A minibinder against the flagellar secretion chaperone FliS

The binder covered a mostly helical face of FliS, a flagellar secretion chaperone from Gammaproteobacteria. A nonpolar patch surrounded a tryptophan and a methionine there, with acidic side chains along one edge and a loop alongside. All structures and binding effects here were model predictions, and experiments might show something different.

Target sequence: MTTNQTMTSDVKAPILQEYNRNPDTESKLADNPSKTILLLLQGVVDKGNLAKVCHQSNALVEKGFHLGRMTTILDALRDRLSMSENTPLAYDLDELYRYADKSIQEAVFEKDCFYLDSAIEILTEVRDAWLEMMHQTGQLADNG

Starting binder, 67 residues: MASLEELVARLRFLLRNGDDPKDVEEVLSALQAIAEEAKNRRARIIALIYLYFIEINAEEKKKKKKD

The two are predicted to dock like this:
Amino acid sequence: MTTNQTMTSDVKAPILQEYNRNPDTESKLADNPSKTILLLLQGVVDKGNLAKVCHQSNALVEKGFHLGRMTTILDALRDRLSMSENTPLAYDLDELYRYADKSIQEAVFEKDCFYLDSAIEILTEVRDAWLEMMHQTGQLADNG
Amino acid sequence: MASLEELVARLRFLLRNGDDPKDVEEVLSALQAIAEEAKNRRARIIALIYLYFIEINAEEKKKKKKD
């Protein structure tokens, strides 16, 4: 019998997830910076939507887990800005990401979804703009 | 003042038909103006993201041309 919902394996999942997110996968994504940024943006939006479902279902531990993942993805997005040579643009974009991160932190103990919705909306608008540019430049694969 | 929709159309045209430096600079300057002056958050985000996208792709072209 397969062990569904075993706490031992799922509790150790952060270590296994860190292994599954390991450098080999990130190295392949680094060969296509535009696709890498799209995947990070899609991921942070997906985690935001999951956090909202958890909030509405009163699954607060799972909500916090997804919010933490959003922060990790935002950190990766902000790290990629430091690789840019255009400092004023990087500053303005980082301010945008910092605002989203602050909204995620405010959402942790929020009773309604005001701050969580704000973070999701900002990050969705960023993802949509990035996706649009990939469309217009012909960089989207069939997995678009 | 050129709208964001007009700038997107101009950018699409330039990316498909050529990269005249003057035309590209005009689009970049207009995007920067929107990023600095827009009161609409969505328009500002779009302008900032388009500028960043162009920078990332220009850096990749420089790396490939050196090969």

Helix 3 of the binder supplied most of the starting interface. Its Ile45, Leu48, Ile49, Tyr52 and Phe53 covered the target's nonpolar patch, including Leu93, Val126, Trp130 and Met133, while its Arg41 and Arg44 paired with the target's acids. Helix 1 reached target Met133 and Gln136. Every swap was made in the binder, and each mutant was compared with the reference, meaning the best design up to that point.

1. Were the binder to take on R41L, I45V and F53Y, the predicted result would be a large loss of binding. No reliable pose emerged. In helix 3, Arg41 had formed salt bridges with target Glu121 and Glu125, which leucine cannot do. Ile45 had rested on target Leu96, Glu125 and Val126, and Phe53 against target Trp130 and Met133. The damage could not be assigned to one swap.

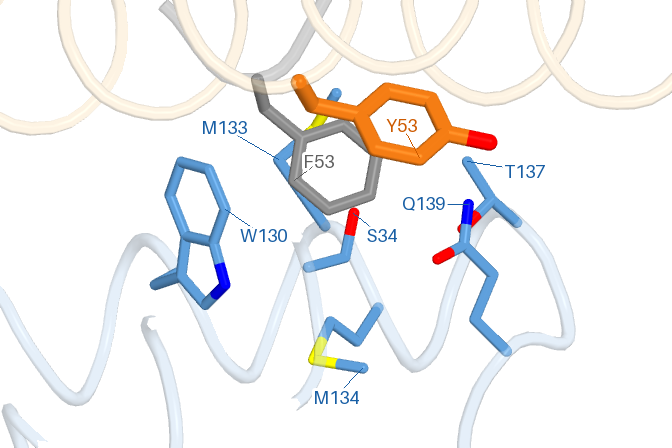
F53Y laid onto the earlier pose near target Trp130, Met133 and Gln139, with the old side chain gray, the new one orange and target residues blue. Throughout, dashed lines are the polar contacts of just the one model drawn; the description keeps to bonds found in a majority of the models.

2. For the R42H and Y52M mutant, predicted affinity went sharply down. Arg42 had leaned on target Glu125, and Tyr52 had spanned target Ile37, Leu81, Leu93 and Trp130. Histidine is shorter than arginine and mostly uncharged, while methionine replaces a rigid ring with a flexible chain. The model could not place this mutant convincingly.

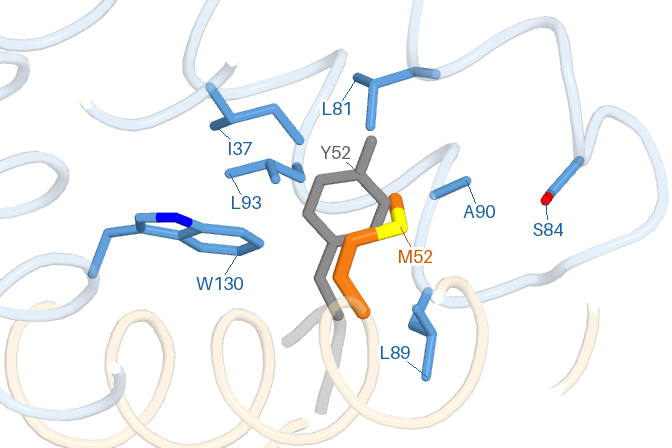
Y52M with target Ile37, Leu81, Leu93 and Trp130.

3. The V8A, L48K and F53T mutant looked, in the model, like a long step backward, with no dependable pose. Val8 in helix 1 had only grazed target Gln136. The larger chemical changes were in helix 3, where Leu48, beside target Asp92 and Leu93, acquired a charge and Phe53 lost its ring. Either could have weakened the nonpolar center.

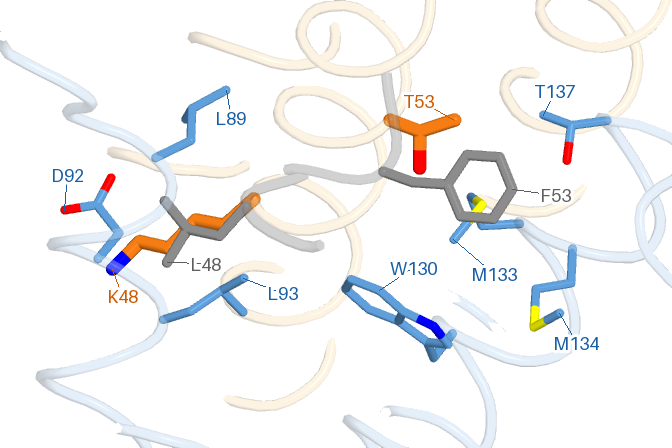
F53T and L48K with target Asp92, Leu93, Trp130 and Met133.

4. In complex with the target, the L15M and I49V mutant was predicted to have higher affinity. Met15 in helix 1 settled against target Thr137, which leucine had hardly reached. The smaller Val49 kept isoleucine's contacts with target Val126, Ala129 and Trp130, although binder Arg44 lost its salt bridge to target Glu95. Methionine's reach may have helped, but neither swap was tested alone. Both entered the reference.

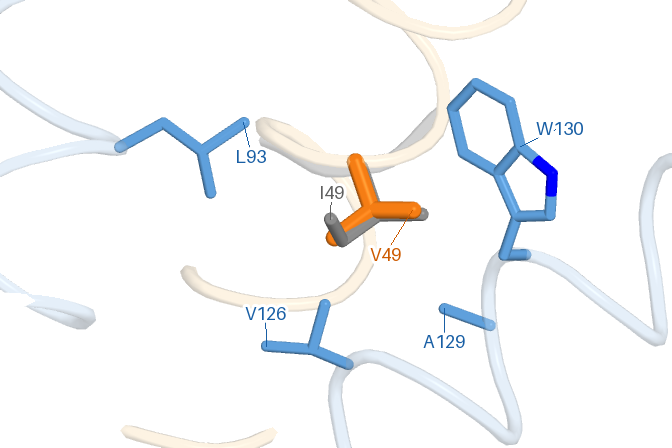
I49V with target Val126, Ala129 and Trp130.

5. Following F53Y and E55N, the binder was expected to bind less tightly. Tyr53 hydrogen-bonded to target Gln139 but left Met134. Asn55 lay against target Asn86 and lacked glutamate's hydrogen bond to Ser84. Salt bridges appeared elsewhere, yet binder Arg42, Val49 and Tyr50 lost contact with target Glu125, Val126 and Ala129 respectively, suggesting that helix 3 had shifted.

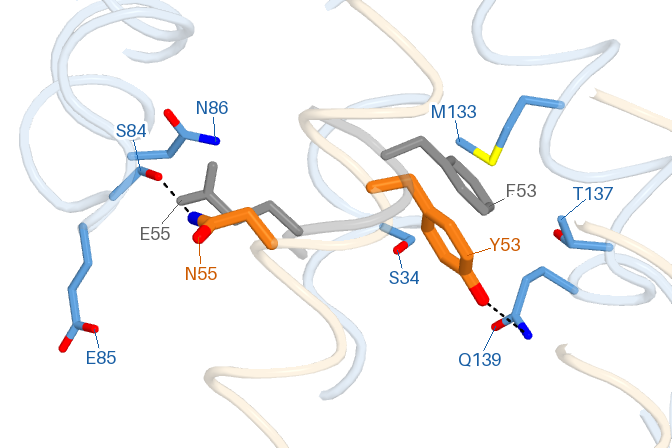
F53Y and E55N with target Ser84, Asn86, Met133 and Gln139.

6. The model said I45S and V49L greatly weakened the interface, and it gave no trustworthy pose. These positions lie one helical turn apart, and both had touched target Val126. Serine probably left target Leu96 and Val126 poorly covered, while leucine's different branching may have fitted badly beside target Trp130.

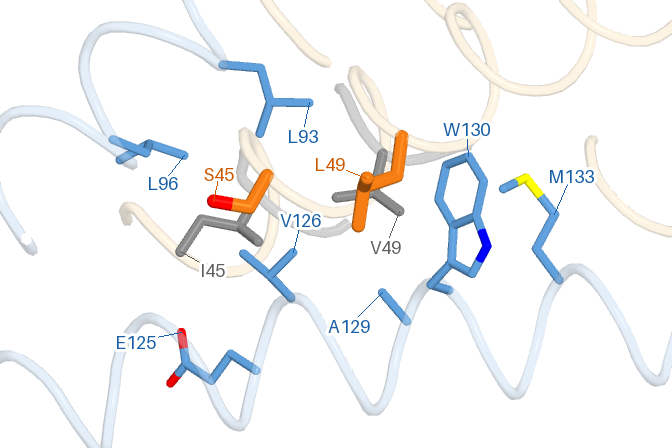
V49L and I45S with target Leu96, Val126, Ala129 and Trp130.

7. Were the binder to take on L51I and E60S, the predicted result would be about the same binding. Ile51 met target Leu89 as leucine had. Ser60 only brushed target Pro33, where glutamate had made fuller contact, so that peripheral contact seemed to matter little. The reference stayed unchanged.

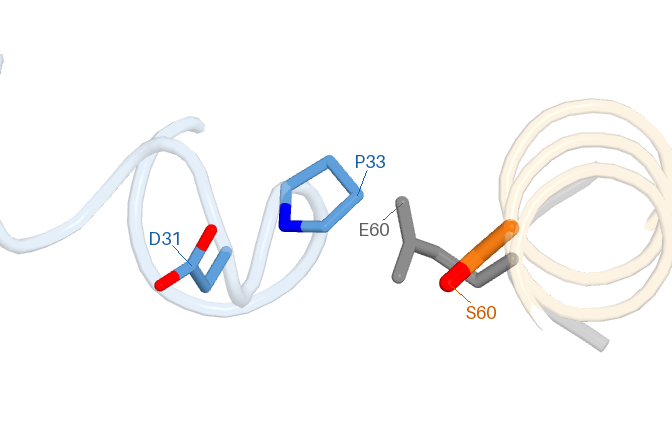
E60S with target Asp31 and Pro33.

8. For the R12K and F53V mutant, predicted affinity dropped steeply, and the pose was uncertain. Arg12 had hydrogen-bonded to target Gln136; lysine keeps the charge but has less reach and fewer donor groups. Valine was probably too small to cover target Trp130, Met133 and Met134 as Phe53 had, though the two effects were not separated.

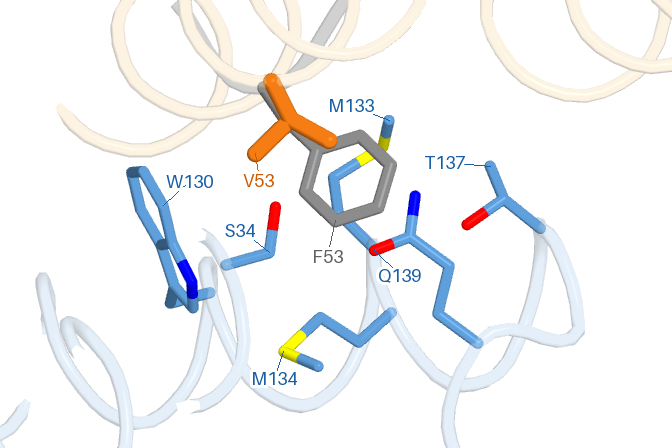
F53V with target Trp130, Met133 and Met134.

9. The F53Y, E55N and K65A mutant looked like a step backward in predicted binding. Neither residue at binder position 65 held a lasting target contact. Tyr53 again bonded to target Gln139, while Asn55 merely skimmed target Glu85 and Thr87. Binder Glu59 gained a hydrogen bond to the loop's backbone, but the three contacts lost along helix 3 in mutant 5 disappeared again.

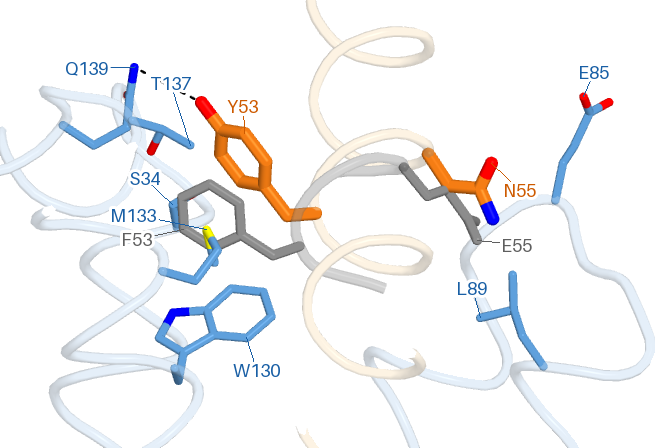
F53Y and E55N with target Glu85, Trp130, Met133 and Gln139.

10. In the modelled complex, L14V, F53Y and E55N together reduced affinity. Binder position 14 had no steady hold on the target before or after. This time Asn55 kept the hydrogen bond to target Ser84, so losing that bond could not explain all three related mutants. They shared Tyr53's bond to target Gln139 and the lost packing on target Glu125, Val126 and Ala129.

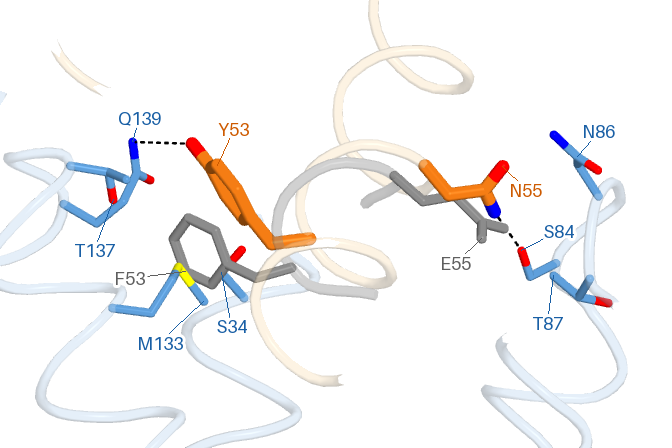
F53Y and E55N with target Ser84, Met133, Thr137 and Gln139.

11. Following R44K and Y50F, the binder was predicted to hold the target less tightly. Arg44 had lightly touched target Asp92, Glu95 and Leu96, whereas lysine made no persistent contact. Phe50 kept tyrosine's packing on target Ala129 and Met133. Arginine's reach toward the acids may have mattered, but the missing hydroxyl could not be ruled out.

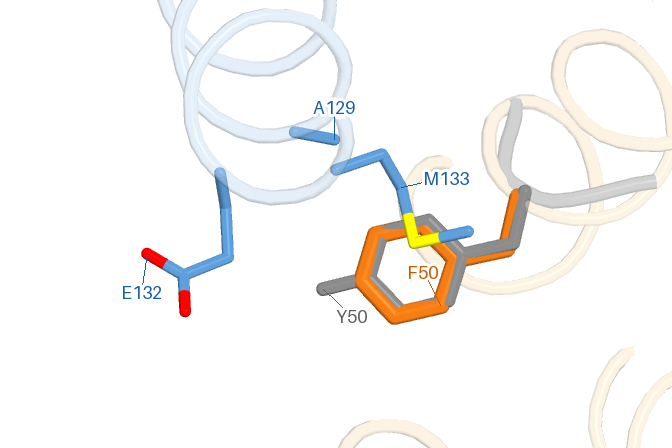
Y50F with target Ala129, Glu132 and Met133.

12. The model said F53Y alone weakened the interface. Tyrosine kept target Trp130 and Met133 and added Ser34, Thr137 and Gln139, but gave up Met134, while binder Ile56 lost target Ile37. In this background the hydroxyl apparently drew the ring toward polar neighbors at the expense of nonpolar packing. The swap could therefore account for the losses in mutants 5, 9 and 10.

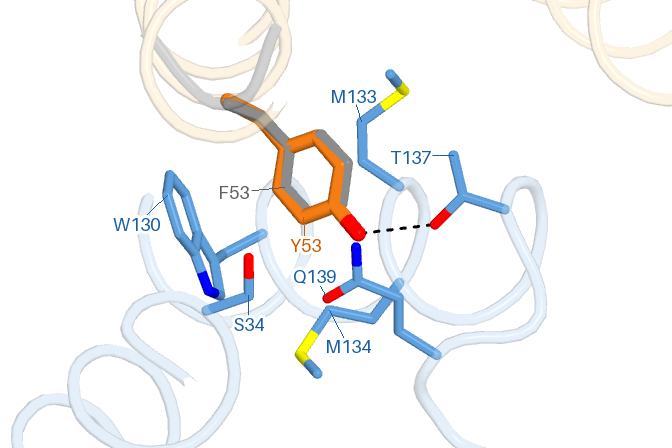
F53Y with target Ser34, Trp130, Met133, Met134 and Gln139.

13. Were the binder to take on R10Q, L48M and Y52A, the predicted result would be much poorer binding. No credible pose was found. Arg10 in helix 1 had no regular target partner, but Leu48 had lain against target Leu89, Asp92 and Leu93, and Tyr52 also reached Leu93. Two neighbors on the same nonpolar patch had thus changed at once.

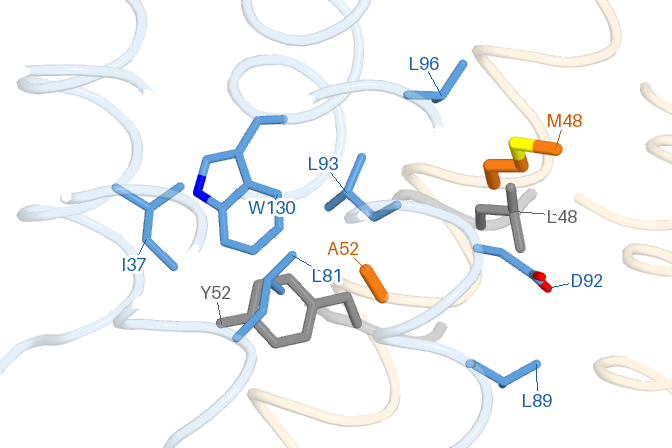
Y52A and L48M with target Leu89, Asp92, Leu93 and Trp130.

14. For the V8R, V49I and Y52L mutant, predicted affinity fell far, leaving no reliable pose. Val8 by then sat against target Met133 and Gln136, where a long, charged arginine may have been hard to accommodate. V49I restored the starting residue, and Y52L removed the ring beside target Trp130. The cause remained unresolved.

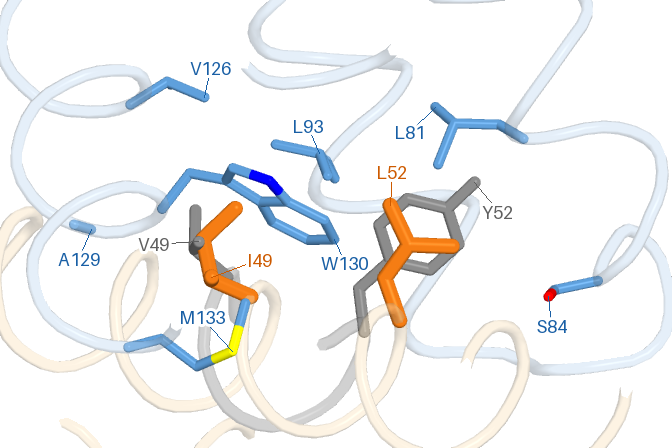
Y52L and V49I with target Leu81, Leu93, Val126 and Trp130.

15. The R44D, V49A and L51F mutant looked like a major setback in the predictions, and its placement was doubtful. Asp44 would bring negative charge toward target Asp92 and Glu95. Ala49 would cover less of target Val126 and Trp130, and Phe51 would add bulk beside target Leu89. Each was a plausible cost.

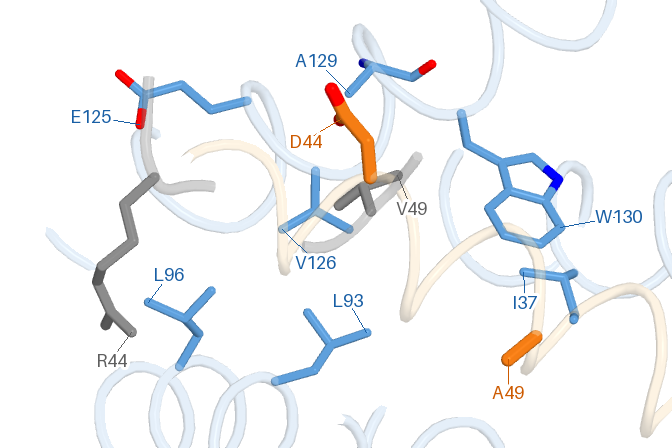
V49A and R44D laid onto the earlier pose, with target Leu96, Val126, Ala129 and Trp130.

16. For the binder in complex, Y52A alone was predicted to enhance affinity. Of tyrosine's four target partners, alanine kept only Trp130. Binder Arg44 regained target Glu95 and Phe53 reached target Gln139, although packing on target Glu125, Val126 and Ala129 thinned as it had in some weaker mutants. The contacts did not explain the gain well; removing the ring may have let the helix reseat. Y52A joined the reference, and mutant 13's loss evidently required L48M, R10Q or both.

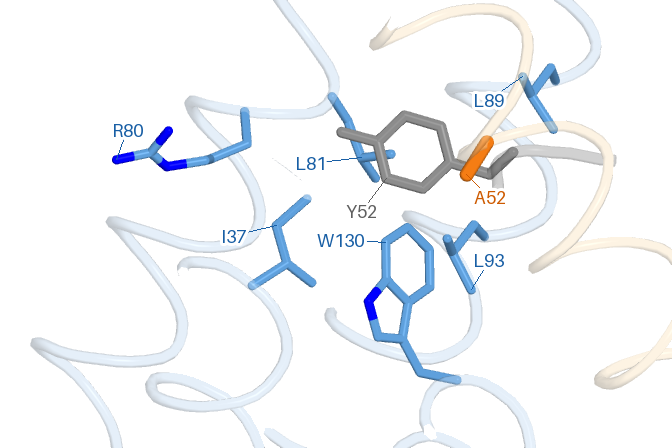
Y52A with target Ile37, Leu81, Leu93 and Trp130.

17. Following R12L, F53Y and K62R, the binder was expected to bind more weakly. Leu12 packed more fully on target Gln136 and Thr137 than arginine had, Tyr53 hydrogen-bonded to target Gln139, and position 62 still lacked a steady partner. However, binder Arg44 lost its salt bridges to target Asp92 and Glu95, which may have outweighed those gains.

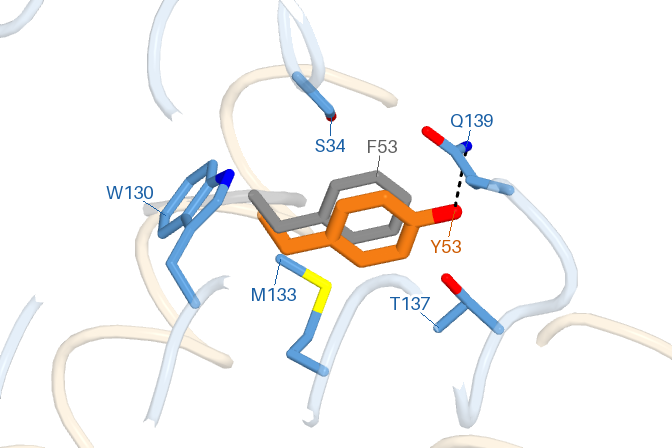
F53Y with target Met133, Thr137 and Gln139.

18. The model said L51I and F53Y strengthened the interface, and both were carried into the reference. Ile51 kept the contact with target Leu89. Tyr53 retained target Met133 and Gln139 but not Ser34 or Thr137, and binder Ala52 drew away from target Trp130. These contacts offered no clear explanation. Since Tyr53 had hurt alongside Tyr52, its effect probably depended on having Ala52 or Ile51 nearby.

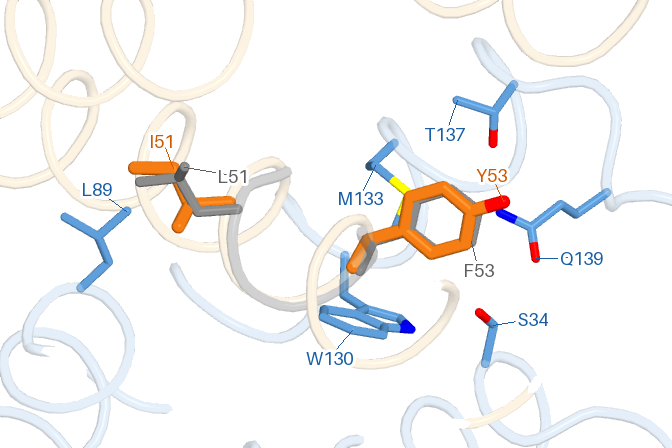
F53Y and L51I with target Leu89, Trp130, Met133 and Gln139.

19. Were the binder to take on I46S, E55K and K62R, the predicted result would be an improvement in binding. Ser46 grazed target Ala129 as isoleucine had, Lys55 kept glutamate's contact with target Thr87, and Arg62 had no lasting partner. Binder Arg42 returned to target Glu125. Reversing the charge at position 55 may have suited the loop containing target Glu85, but no salt bridge appeared and no swap was isolated. All three were kept.

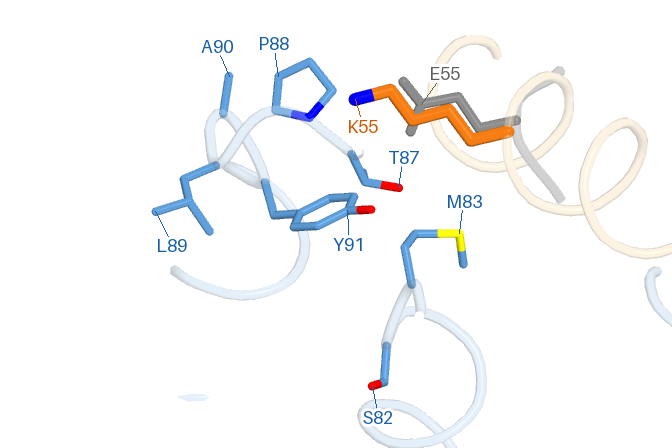
E55K with target Met83, Thr87, Pro88 and Leu89.

Mutant 19 was the best design overall, carrying L15M, I46S, I49V, L51I, Y52A, F53Y, E55K and K62R. It was predicted to bind far better than the starting binder, with a confidently modelled interface.

Final binder: MASLEELVARLRFLMRNGDDPKDVEEVLSALQAIAEEAKNRRARISALVYIAYIKINAEEKRKKKKD

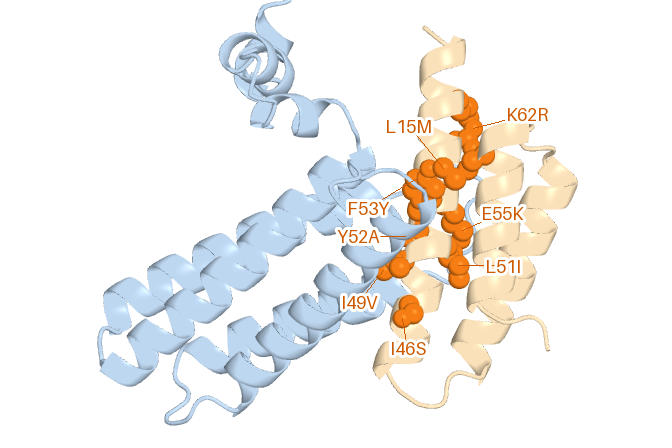
The final complex, with the target pale blue, the binder pale orange and side chains that differ from the start as orange spheres.

Against this face of FliS, the predictions favored a helix with a nonpolar center and arginines along the acidic edge. Binder Arg41 paired with target Glu121 and Glu125, and Arg44 with target Asp92. The center called for aliphatic Ile45, Leu48 and Val49, with aromatic rings at positions 50 and 53 on target Met133. Position 52 did better as alanine than as tyrosine, and tyrosine at 53 was favored only together with Ala52 and Ile51. From helix 1, Arg12 hydrogen-bonded to target Gln136 and Met15 covered target Thr137, while Lys55 in helix 3 met the target's loop.

The predictions argued against replacing Arg41 or Arg44, putting polar or charged residues at 45 or 48, and removing the ring at 53, although all of that evidence came from combined swaps. They also gave no reason to chase contacts for their own sake, since an added hydrogen bond to target Gln139 repeatedly accompanied weaker predicted binding, while trimming Tyr52 improved it.